How does an antibody grip a surface where charged helices and strands lie beside a short C-terminal tail? Polar groups that give up water need new partners, and nonpolar patches need a close fit. The target posing this problem is a gamma-butyrobetaine hydroxylase-like N-terminal domain-containing protein from Gammaproteobacteria.

Target sequence: MDAPSALRNSRSETVLRLEWADGERQALSHARLRGACPCAQCKAARLRGVIATVDPDVRLERIALQGYGVQLVFSDGHERGIYPWDYLRELGGTP

Starting antibody Fv: VH: EVQLVESGGGLVKPGGSLKLSCAASGFTVGSSRMSWVRQSPEKRLEWVATILSSVGYPYYPDSVKGRFTISRDNAKNTLYLQMSSLRSDDTAIYYCTRDSKYYHYFEYWGQGTILTVSS VL: DIVVTQSPKFMSTSAGDRVSITCKARQDIPNSLNWYQQKPGQSPKLLIYRASNRFTGVPDRFTGSGSGTDFTLTISSVQSEDVADYFCQQSYQPTLTFGAGTKLELK

A model of the two together, with the target as the first chain:
Amino acid sequence: MDAPSALRNSRSETVLRLEWADGERQALSHARLRGACPCAQCKAARLRGVIATVDPDVRLERIALQGYGVQLVFSDGHERGIYPWDYLRELGGTP
Amino acid sequence: EVQLVESGGGLVKPGGSLKLSCAASGFTVGSSRMSWVRQSPEKRLEWVATILSSVGYPYYPDSVKGRFTISRDNAKNTLYLQMSSLRSDDTAIYYCTRDSKYYHYFEYWGQGTILTVSS
Amino acid sequence: DIVVTQSPKFMSTSAGDRVSITCKARQDIPNSLNWYQQKPGQSPKLLIYRASNRFTGVPDRFTGSGSGTDFTLTISSVQSEDVADYFCQQSYQPTLTFGAGTKLELK
Repeated sequence: MDAPSALRNSRSETVLRLEWADGERQALSHARLRGACPCAQCKAARLRGVIATVDPDVRLERIALQGYGVQLVFSDGHERGIYPWDYLRELGGTP
Repeated sequence: EVQLVESGGGLVKPGGSLKLSCAASGFTVGSSRMSWVRQSPEKRLEWVATILSSVGYPYYPDSVKGRFTISRDNAKNTLYLQMSSLRSDDTAIYYCTRDSKYYHYFEYWGQGTILTVSS
Repeated sequence: DIVVTQSPKFMSTSAGDRVSITCKARQDIPNSLNWYQQKPGQSPKLLIYRASNRFTGVPDRFTGSGSGTDFTLTISSVQSEDVADYFCQQSYQPTLTFGAGTKLELK
């Protein structure tokens, strides 16, 4: 899965905006991204049925490119998640 | 040819639990976005769970969050819906769907399995 | 939740007629509106996705149109096999929601 043609973080709107090569656009809230973290700990918690309460005020503070995706660093100190491009595209429009 | 066959429905008392299965053929469950959609006796359709193709991320509406768990077994090419704390308004036909990968529409539907929650 | 409202609830028509079913969203949902057909005793089947695209195997007489808040499913010449319930569904954002349905009957 190729990288998006544009990736823009808005701290004031608390969204990450993506534009893909085929012209499709999406906006993912910072809280949504934090709740969908694909790191092993977050995946394990979801599989156990643990309801994780995501702070609605969480902010995406830093994005680090990883070739096949991005590492997202959040204001709550969570930085373990690397989000593949295909996963980010799939998240579009989910809560 | 895409086929989806649901099973595991039945009669359950309020507060009970039940696990639904959806056997898939003609495609790979583990690389597909899949959902459960239910239809009430009044014929109203309601989305109840989705599992994303990559990473297998599950998500739910508030009406079932905390009570229902969508999961998959890629080796068996099967999707599941574990339901608990069942209520009378969970009575419905439950359909398994294979979804559009990047959009939220339901491309193929199984025949459904019936859950009745009654005292 | 994004409420979508279908009208009419019931439609009685003659074979060969042109009919239209509308779906109205309470907010802008660009082209993220889909249509399903459920024949008596069957599961729903996808007809139209993203406002205007016919799914595989859907006859040309089914046309989706509209954008934003107002959407229409049109059947240009109703056939007897089109007797069914029709549902719209918004896919702009979860919670994913369906209209209440439209029952199409033949006279």

Every structure and binding effect described here is predicted by computation, not measured. Numbering is sequential along each chain. Each design modifies, and is compared with, the reference: the best design so far, initially the starting Fv.

Problem: What does heavy-chain P58V do in CDR-H2?

Solution: It is predicted to be neutral and is not kept. Proline only grazes target R46, and valine finds no lasting partner. Heavy-chain R33 loses its salt bridge to target E90 at no evident cost.

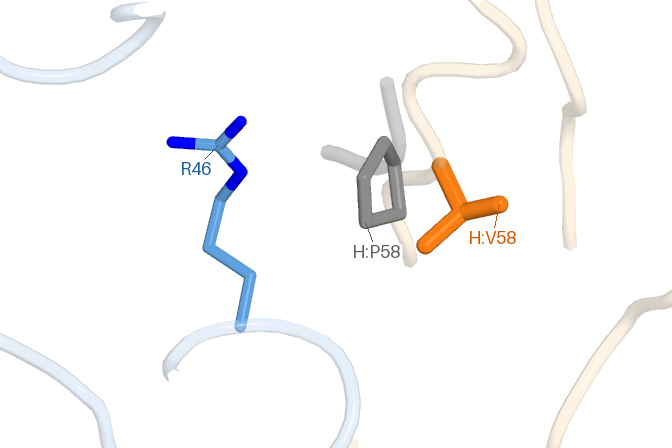
Heavy-chain P58V near target R46, with the old side chain gray, the new one orange and the target blue. These views use one predicted model apiece and draw its polar contacts as dashes; the description keeps to bonds found in a majority of the models.

Problem: How does heavy-chain S54Y/Y102G fare with light-chain P94D?

Solution: It scores far below the reference, with no reliable pose. In the reference, heavy-chain S54 and Y102 hydrogen-bond to target E90 and D86, respectively, while light-chain P94 touches target P95. Losing the bonds to that acidic helix may be responsible, but no substitution is isolated.

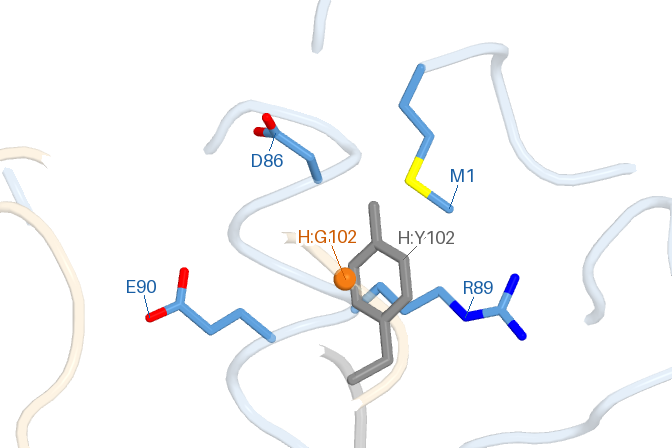
Heavy-chain Y102G with target M1, D86, R89 and E90.

Problem: What follows from heavy-chain Y57I/Y102G, in CDR-H2 and CDR-H3?

Solution: The pair is expected to hurt greatly, and the complex cannot be modelled confidently. Heavy-chain Y57 normally hydrogen-bonds to target R32 and lies against A36, R46 and Y87. Isoleucine lacks its hydroxyl, while glycine removes the ring covering target D86, R89 and E90.

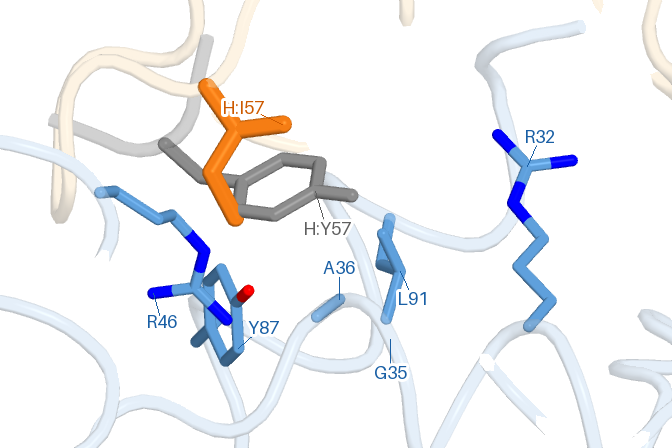
Heavy-chain Y57I with target R32, A36, R46 and Y87.

Problem: Does heavy-chain Y59H with light-chain R50L help or hurt?

Solution: It is expected to hurt. In CDR-H2, histidine trades tyrosine's packing against target T94 and P95 for a hydrogen bond to T94. In CDR-L2, uncharged leucine forfeits the salt bridge to target E24. Either loss could matter.

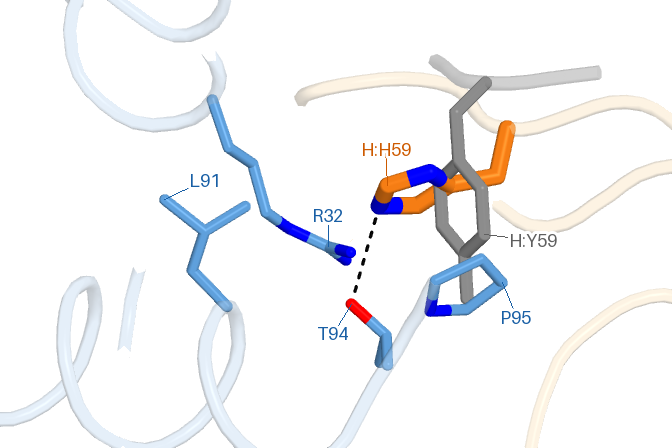
Heavy-chain Y59H with target R32, L91, T94 and P95.

Problem: What about heavy-chain R33I/Y102F with light-chain R50G?

Solution: The predicted effect is negative. In CDR-H1, isoleucine touches target E90 without arginine's salt bridge or hydrogen bond. Phenylalanine preserves ring packing but loses the hydrogen bond to target D86, and glycine abandons target E24. Packing apparently cannot replace these polar contacts collectively.

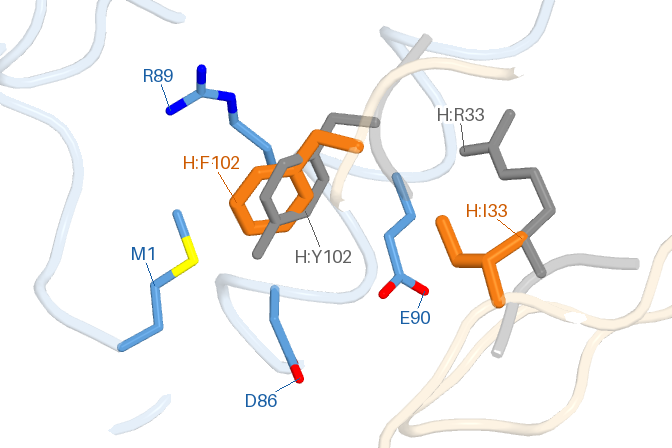
Heavy-chain R33I/Y102F with target M1, D86, R89 and E90.

Problem: How does heavy-chain Y57P compare?

Solution: It scores above the reference and replaces it. Proline still meets target A36 and R46 but gives up R32 and Y87. Hydrogen bonds appear from the heavy-chain V55 backbone to target R46 and from heavy-chain Y103 to target R89, although some other CDR-H2 contacts disappear. Proline's restricted backbone may favor a better-fitting loop.

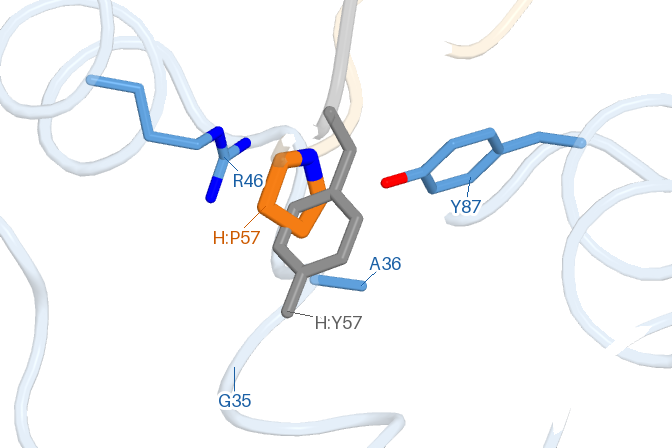
Heavy-chain Y57P near target A36, R46 and Y87, with the old binder overlaid on the new pose.

Problem: What does heavy-chain P57Y/D99N do with light-chain I29V?

Solution: It is predicted to be deleterious. Tyrosine regains target Y87, but the recently acquired hydrogen bonds to target R46 and R89 vanish. This fits a loop-shaping role for proline, though the other substitutions, at positions without steady target contact, could act indirectly.

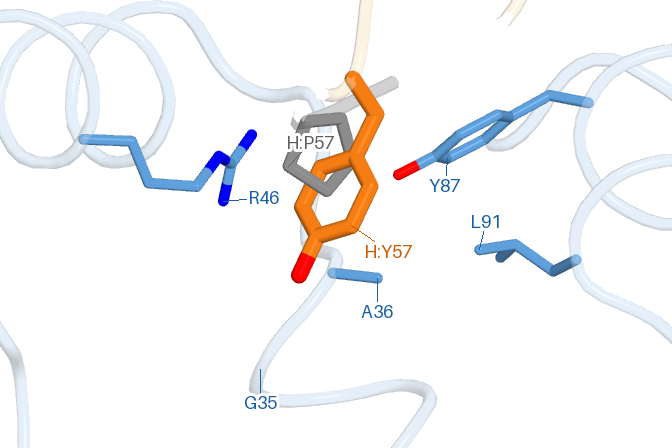
Heavy-chain P57Y near target A36, R46 and Y87, with the old binder overlaid on the new pose.

Problem: What is the effect of heavy-chain L52K/S53L/Y102W?

Solution: It is expected to reduce affinity sharply, and no dependable pose emerges. All three original residues contact target E90, with heavy-chain S53 bonding through both backbone and side chain. Larger replacements may crowd this glutamate, and leucine offers it no hydroxyl.

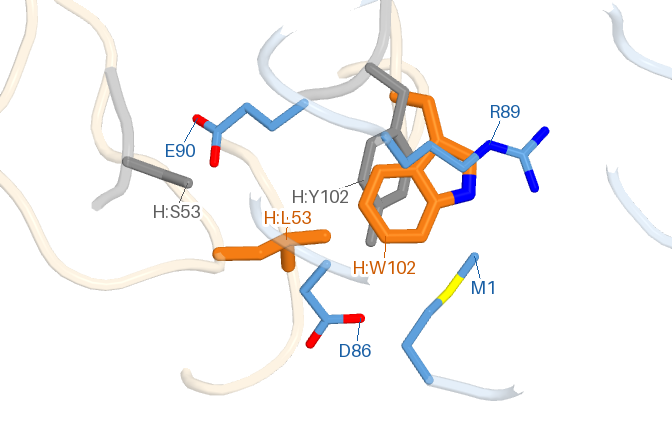
Heavy-chain S53L/Y102W with target M1, D86, R89 and E90.

Problem: How does light-chain N31F fare in CDR-L1?

Solution: It scores about level with the reference, which stays. Neither asparagine nor phenylalanine steadily contacts the target in this pose.

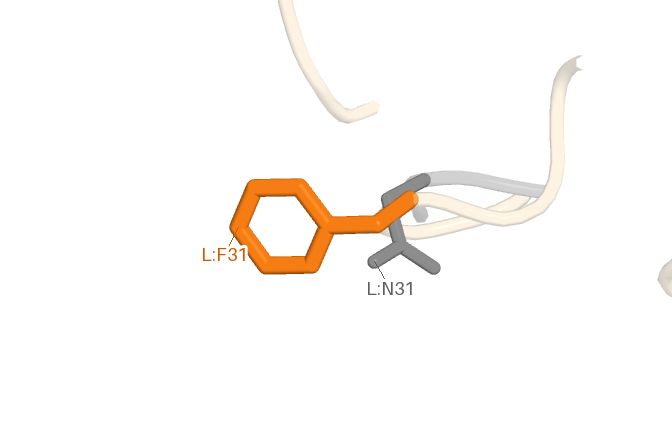
Light-chain N31F, with no target residue close enough to draw.

Problem: What does heavy-chain V55Q do in CDR-H2?

Solution: It is predicted to be neutral and is not adopted here. Glutamine maintains contact with target K43 but loses the backbone hydrogen bond to R46. A hydrogen bond gained between heavy-chain S54 and target E90 may compensate.

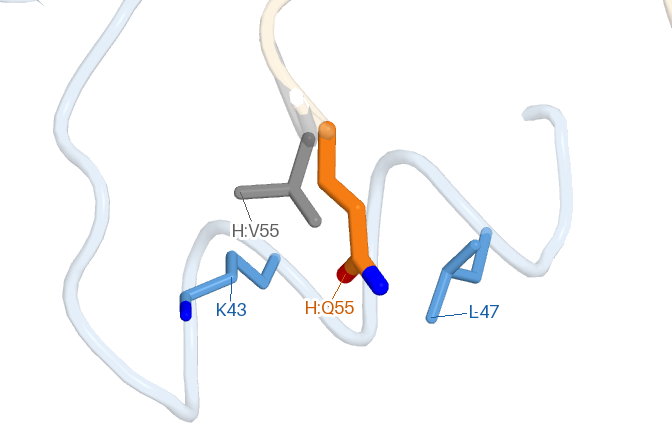
Heavy-chain V55Q with target K43 and L47.

Problem: Does heavy-chain P57D with light-chain S91P help or hurt?

Solution: It is expected to hurt greatly. Aspartate exchanges proline's packing for a salt bridge to target R46 and a hydrogen bond to Y87, while heavy-chain V55 loses its backbone bond to target R46. Light-chain position 91 has no steady contact either way. These contacts do not explain so large a drop; altered loop shapes might.

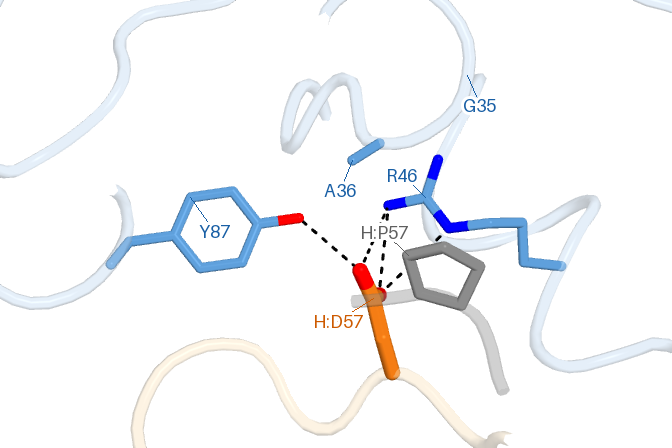
Heavy-chain P57D with target G35, A36, R46 and Y87.

Problem: What follows from heavy-chain V55W/Y102W?

Solution: The predicted effect is negative. Heavy-chain W55 preserves valine's contacts. Heavy-chain W102 rests against target M1, R89 and E90 but loses D86, again suggesting that tyrosine's hydroxyl is useful.

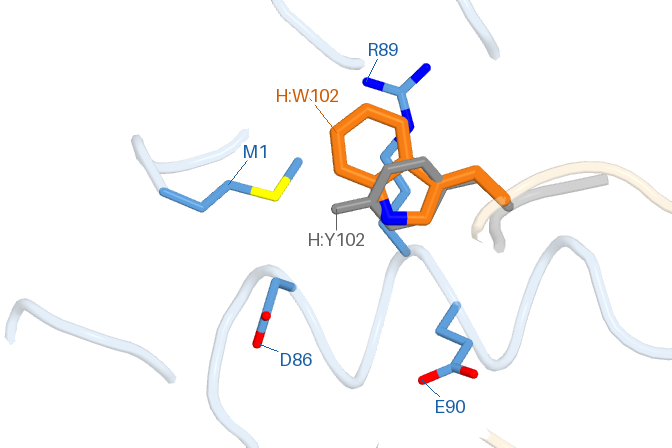
Heavy-chain Y102W with target M1, D86, R89 and E90.

Problem: How does heavy-chain S54G/Y59V fare with light-chain R50Y?

Solution: It scores far below the reference, and its placement is uncertain. In the reference, the serine touches target Y87, the tyrosine hydrogen-bonds to target R32, and the arginine pairs with target E24. Disturbing these separate patches together may leave too little support.

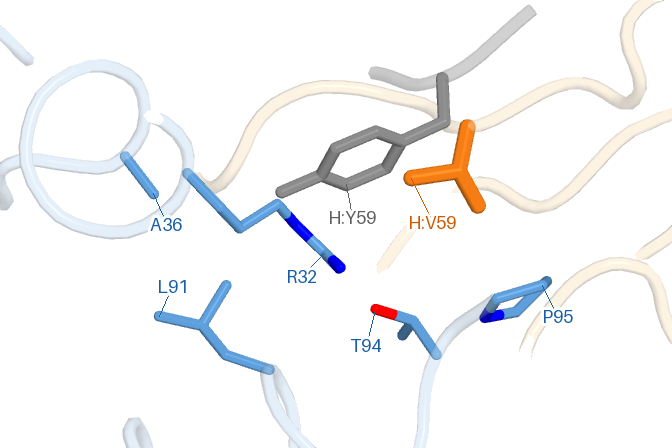
Heavy-chain Y59V with target R32, A36, L91, T94 and P95.

Problem: What about heavy-chain H104G in CDR-H3 with light-chain S91N in CDR-L3?

Solution: The pair is predicted to be beneficial and becomes the reference. Histidine's hydrogen bonds to the backbone of target G93 and T94 disappear, leaving glycine just brushing G93. Light-chain position 91 still lacks steady contact. The contacts do not explain the gain, though removing bulk may give the target's tail room.

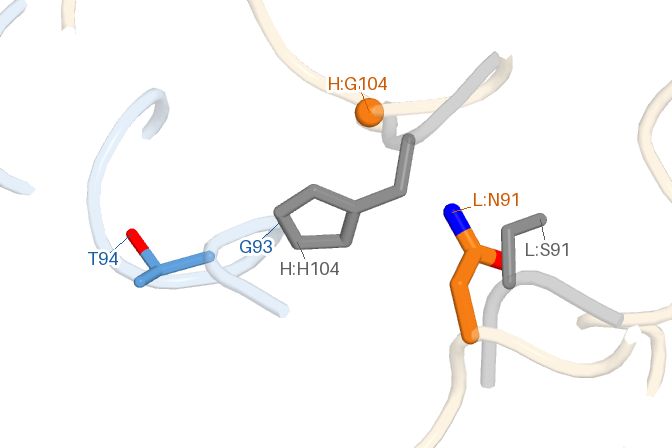
Heavy-chain H104G and light-chain S91N with target G93 and T94.

Problem: What does heavy-chain V55Q do with light-chain P94D/L96T?

Solution: The combination is expected to enhance affinity and becomes the reference. Where CDR-L3 proline and leucine simply touch target P95, light-chain D94 now hydrogen-bonds to target S29 and, through its own backbone, to target R32 and T94. Light-chain T96 keeps the packing and adds a backbone-to-backbone bond with target P95. The glutamine, neutral alone earlier, only skims target K43 and R46, so the light-chain pair is the likelier contributor.

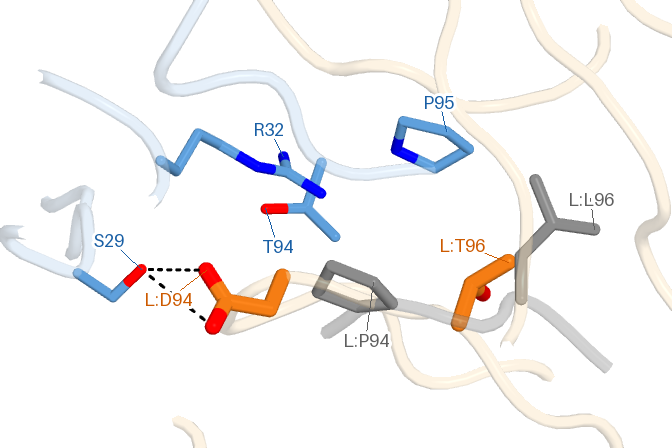
Light-chain P94D/L96T with target S29, R32, T94 and P95.

Problem: How does light-chain N31F fare on this reference?

Solution: It is predicted to be deleterious. Asparagine now hydrogen-bonds to target E24, which phenylalanine's side chain cannot do, and several contacts with the target's tail also disappear. A once-neutral substitution can apparently become costly when its position acquires a partner.

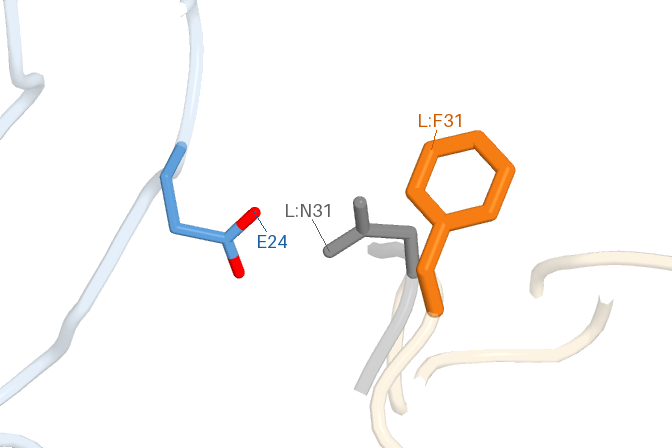
Light-chain N31F with target E24.

Problem: What follows from heavy-chain S53D with light-chain R50G?

Solution: The design scores below the reference and adopts a different pose. Serine's hydrogen bonds to target E90 and arginine's salt bridge to target E24 are lost without replacement. Repulsion between aspartate and target E90 may contribute.

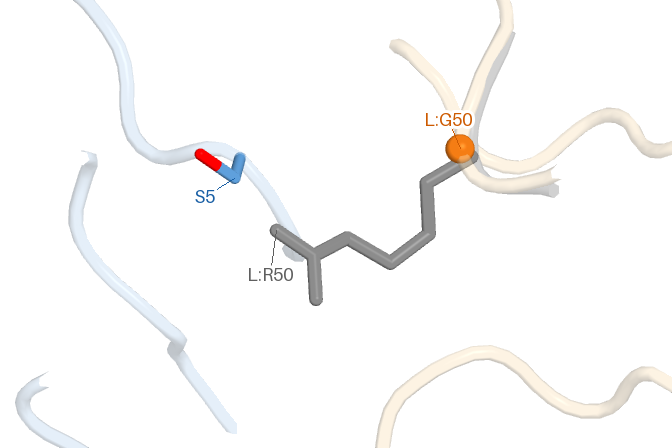
Light-chain R50G near target S5, with the old binder overlaid on the new pose.

Problem: What is the effect of light-chain D94A?

Solution: The predicted effect is strongly negative. Alanine loses the hydrogen bonds to target S29, R32 and T94 and merely grazes P95, while heavy-chain R33 loses contacts with target E90 and G93. Because backbone bonds vanish too, the aspartate side chain probably helps position its loop.

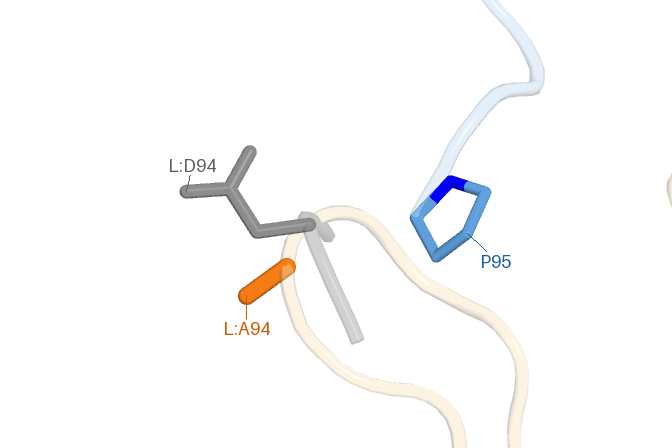
Light-chain D94A near target P95, with the old binder overlaid on the new pose.

The best design overall carries heavy-chain V55Q/Y57P/H104G and light-chain S91N/P94D/L96T. It scores far above the starting Fv and has a confidently predicted interface.

Final sequence: VH: EVQLVESGGGLVKPGGSLKLSCAASGFTVGSSRMSWVRQSPEKRLEWVATILSSQGPPYYPDSVKGRFTISRDNAKNTLYLQMSSLRSDDTAIYYCTRDSKYYGYFEYWGQGTILTVSS VL: DIVVTQSPKFMSTSAGDRVSITCKARQDIPNSLNWYQQKPGQSPKLLIYRASNRFTGVPDRFTGSGSGTDFTLTISSVQSEDVADYFCQQNYQDTTTFGAGTKLELK

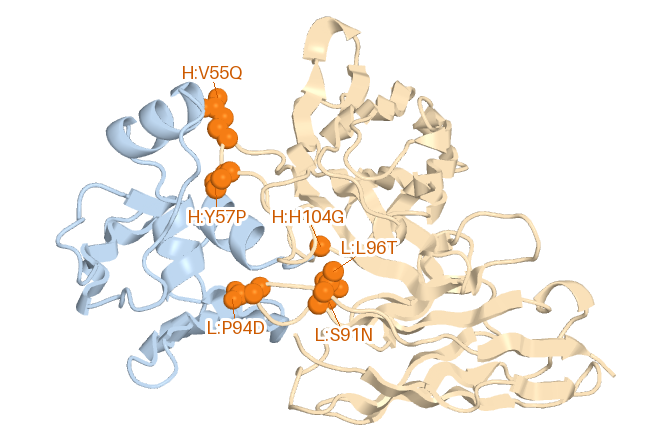
The final complex, with the target pale blue, the binder pale orange and side chains that differ from the start as orange spheres.

Against the target's acidic helix, the predictions favor hydrogen-bond donors and positive charge: heavy-chain R33, S53 and S54 around target E90, and heavy-chain K101 and Y102 at target D86. Light-chain N31 and R50 similarly serve target E24. Of these, only light-chain N31 is tested alone.

Beside target A36 and R46, they favor proline over tyrosine at heavy-chain position 57. Around the target's tail, they favor small heavy-chain G104 with polar light-chain N91, D94 and T96, the evidence being clearest for D94. Heavy-chain positions 55 and 58 appear more tolerant. The changes to avoid, by these predictions, are stripping partners from target E24, D86 or E90, crowding E90 or placing negative charge beside it, and removing the light-chain aspartate that reaches target S29.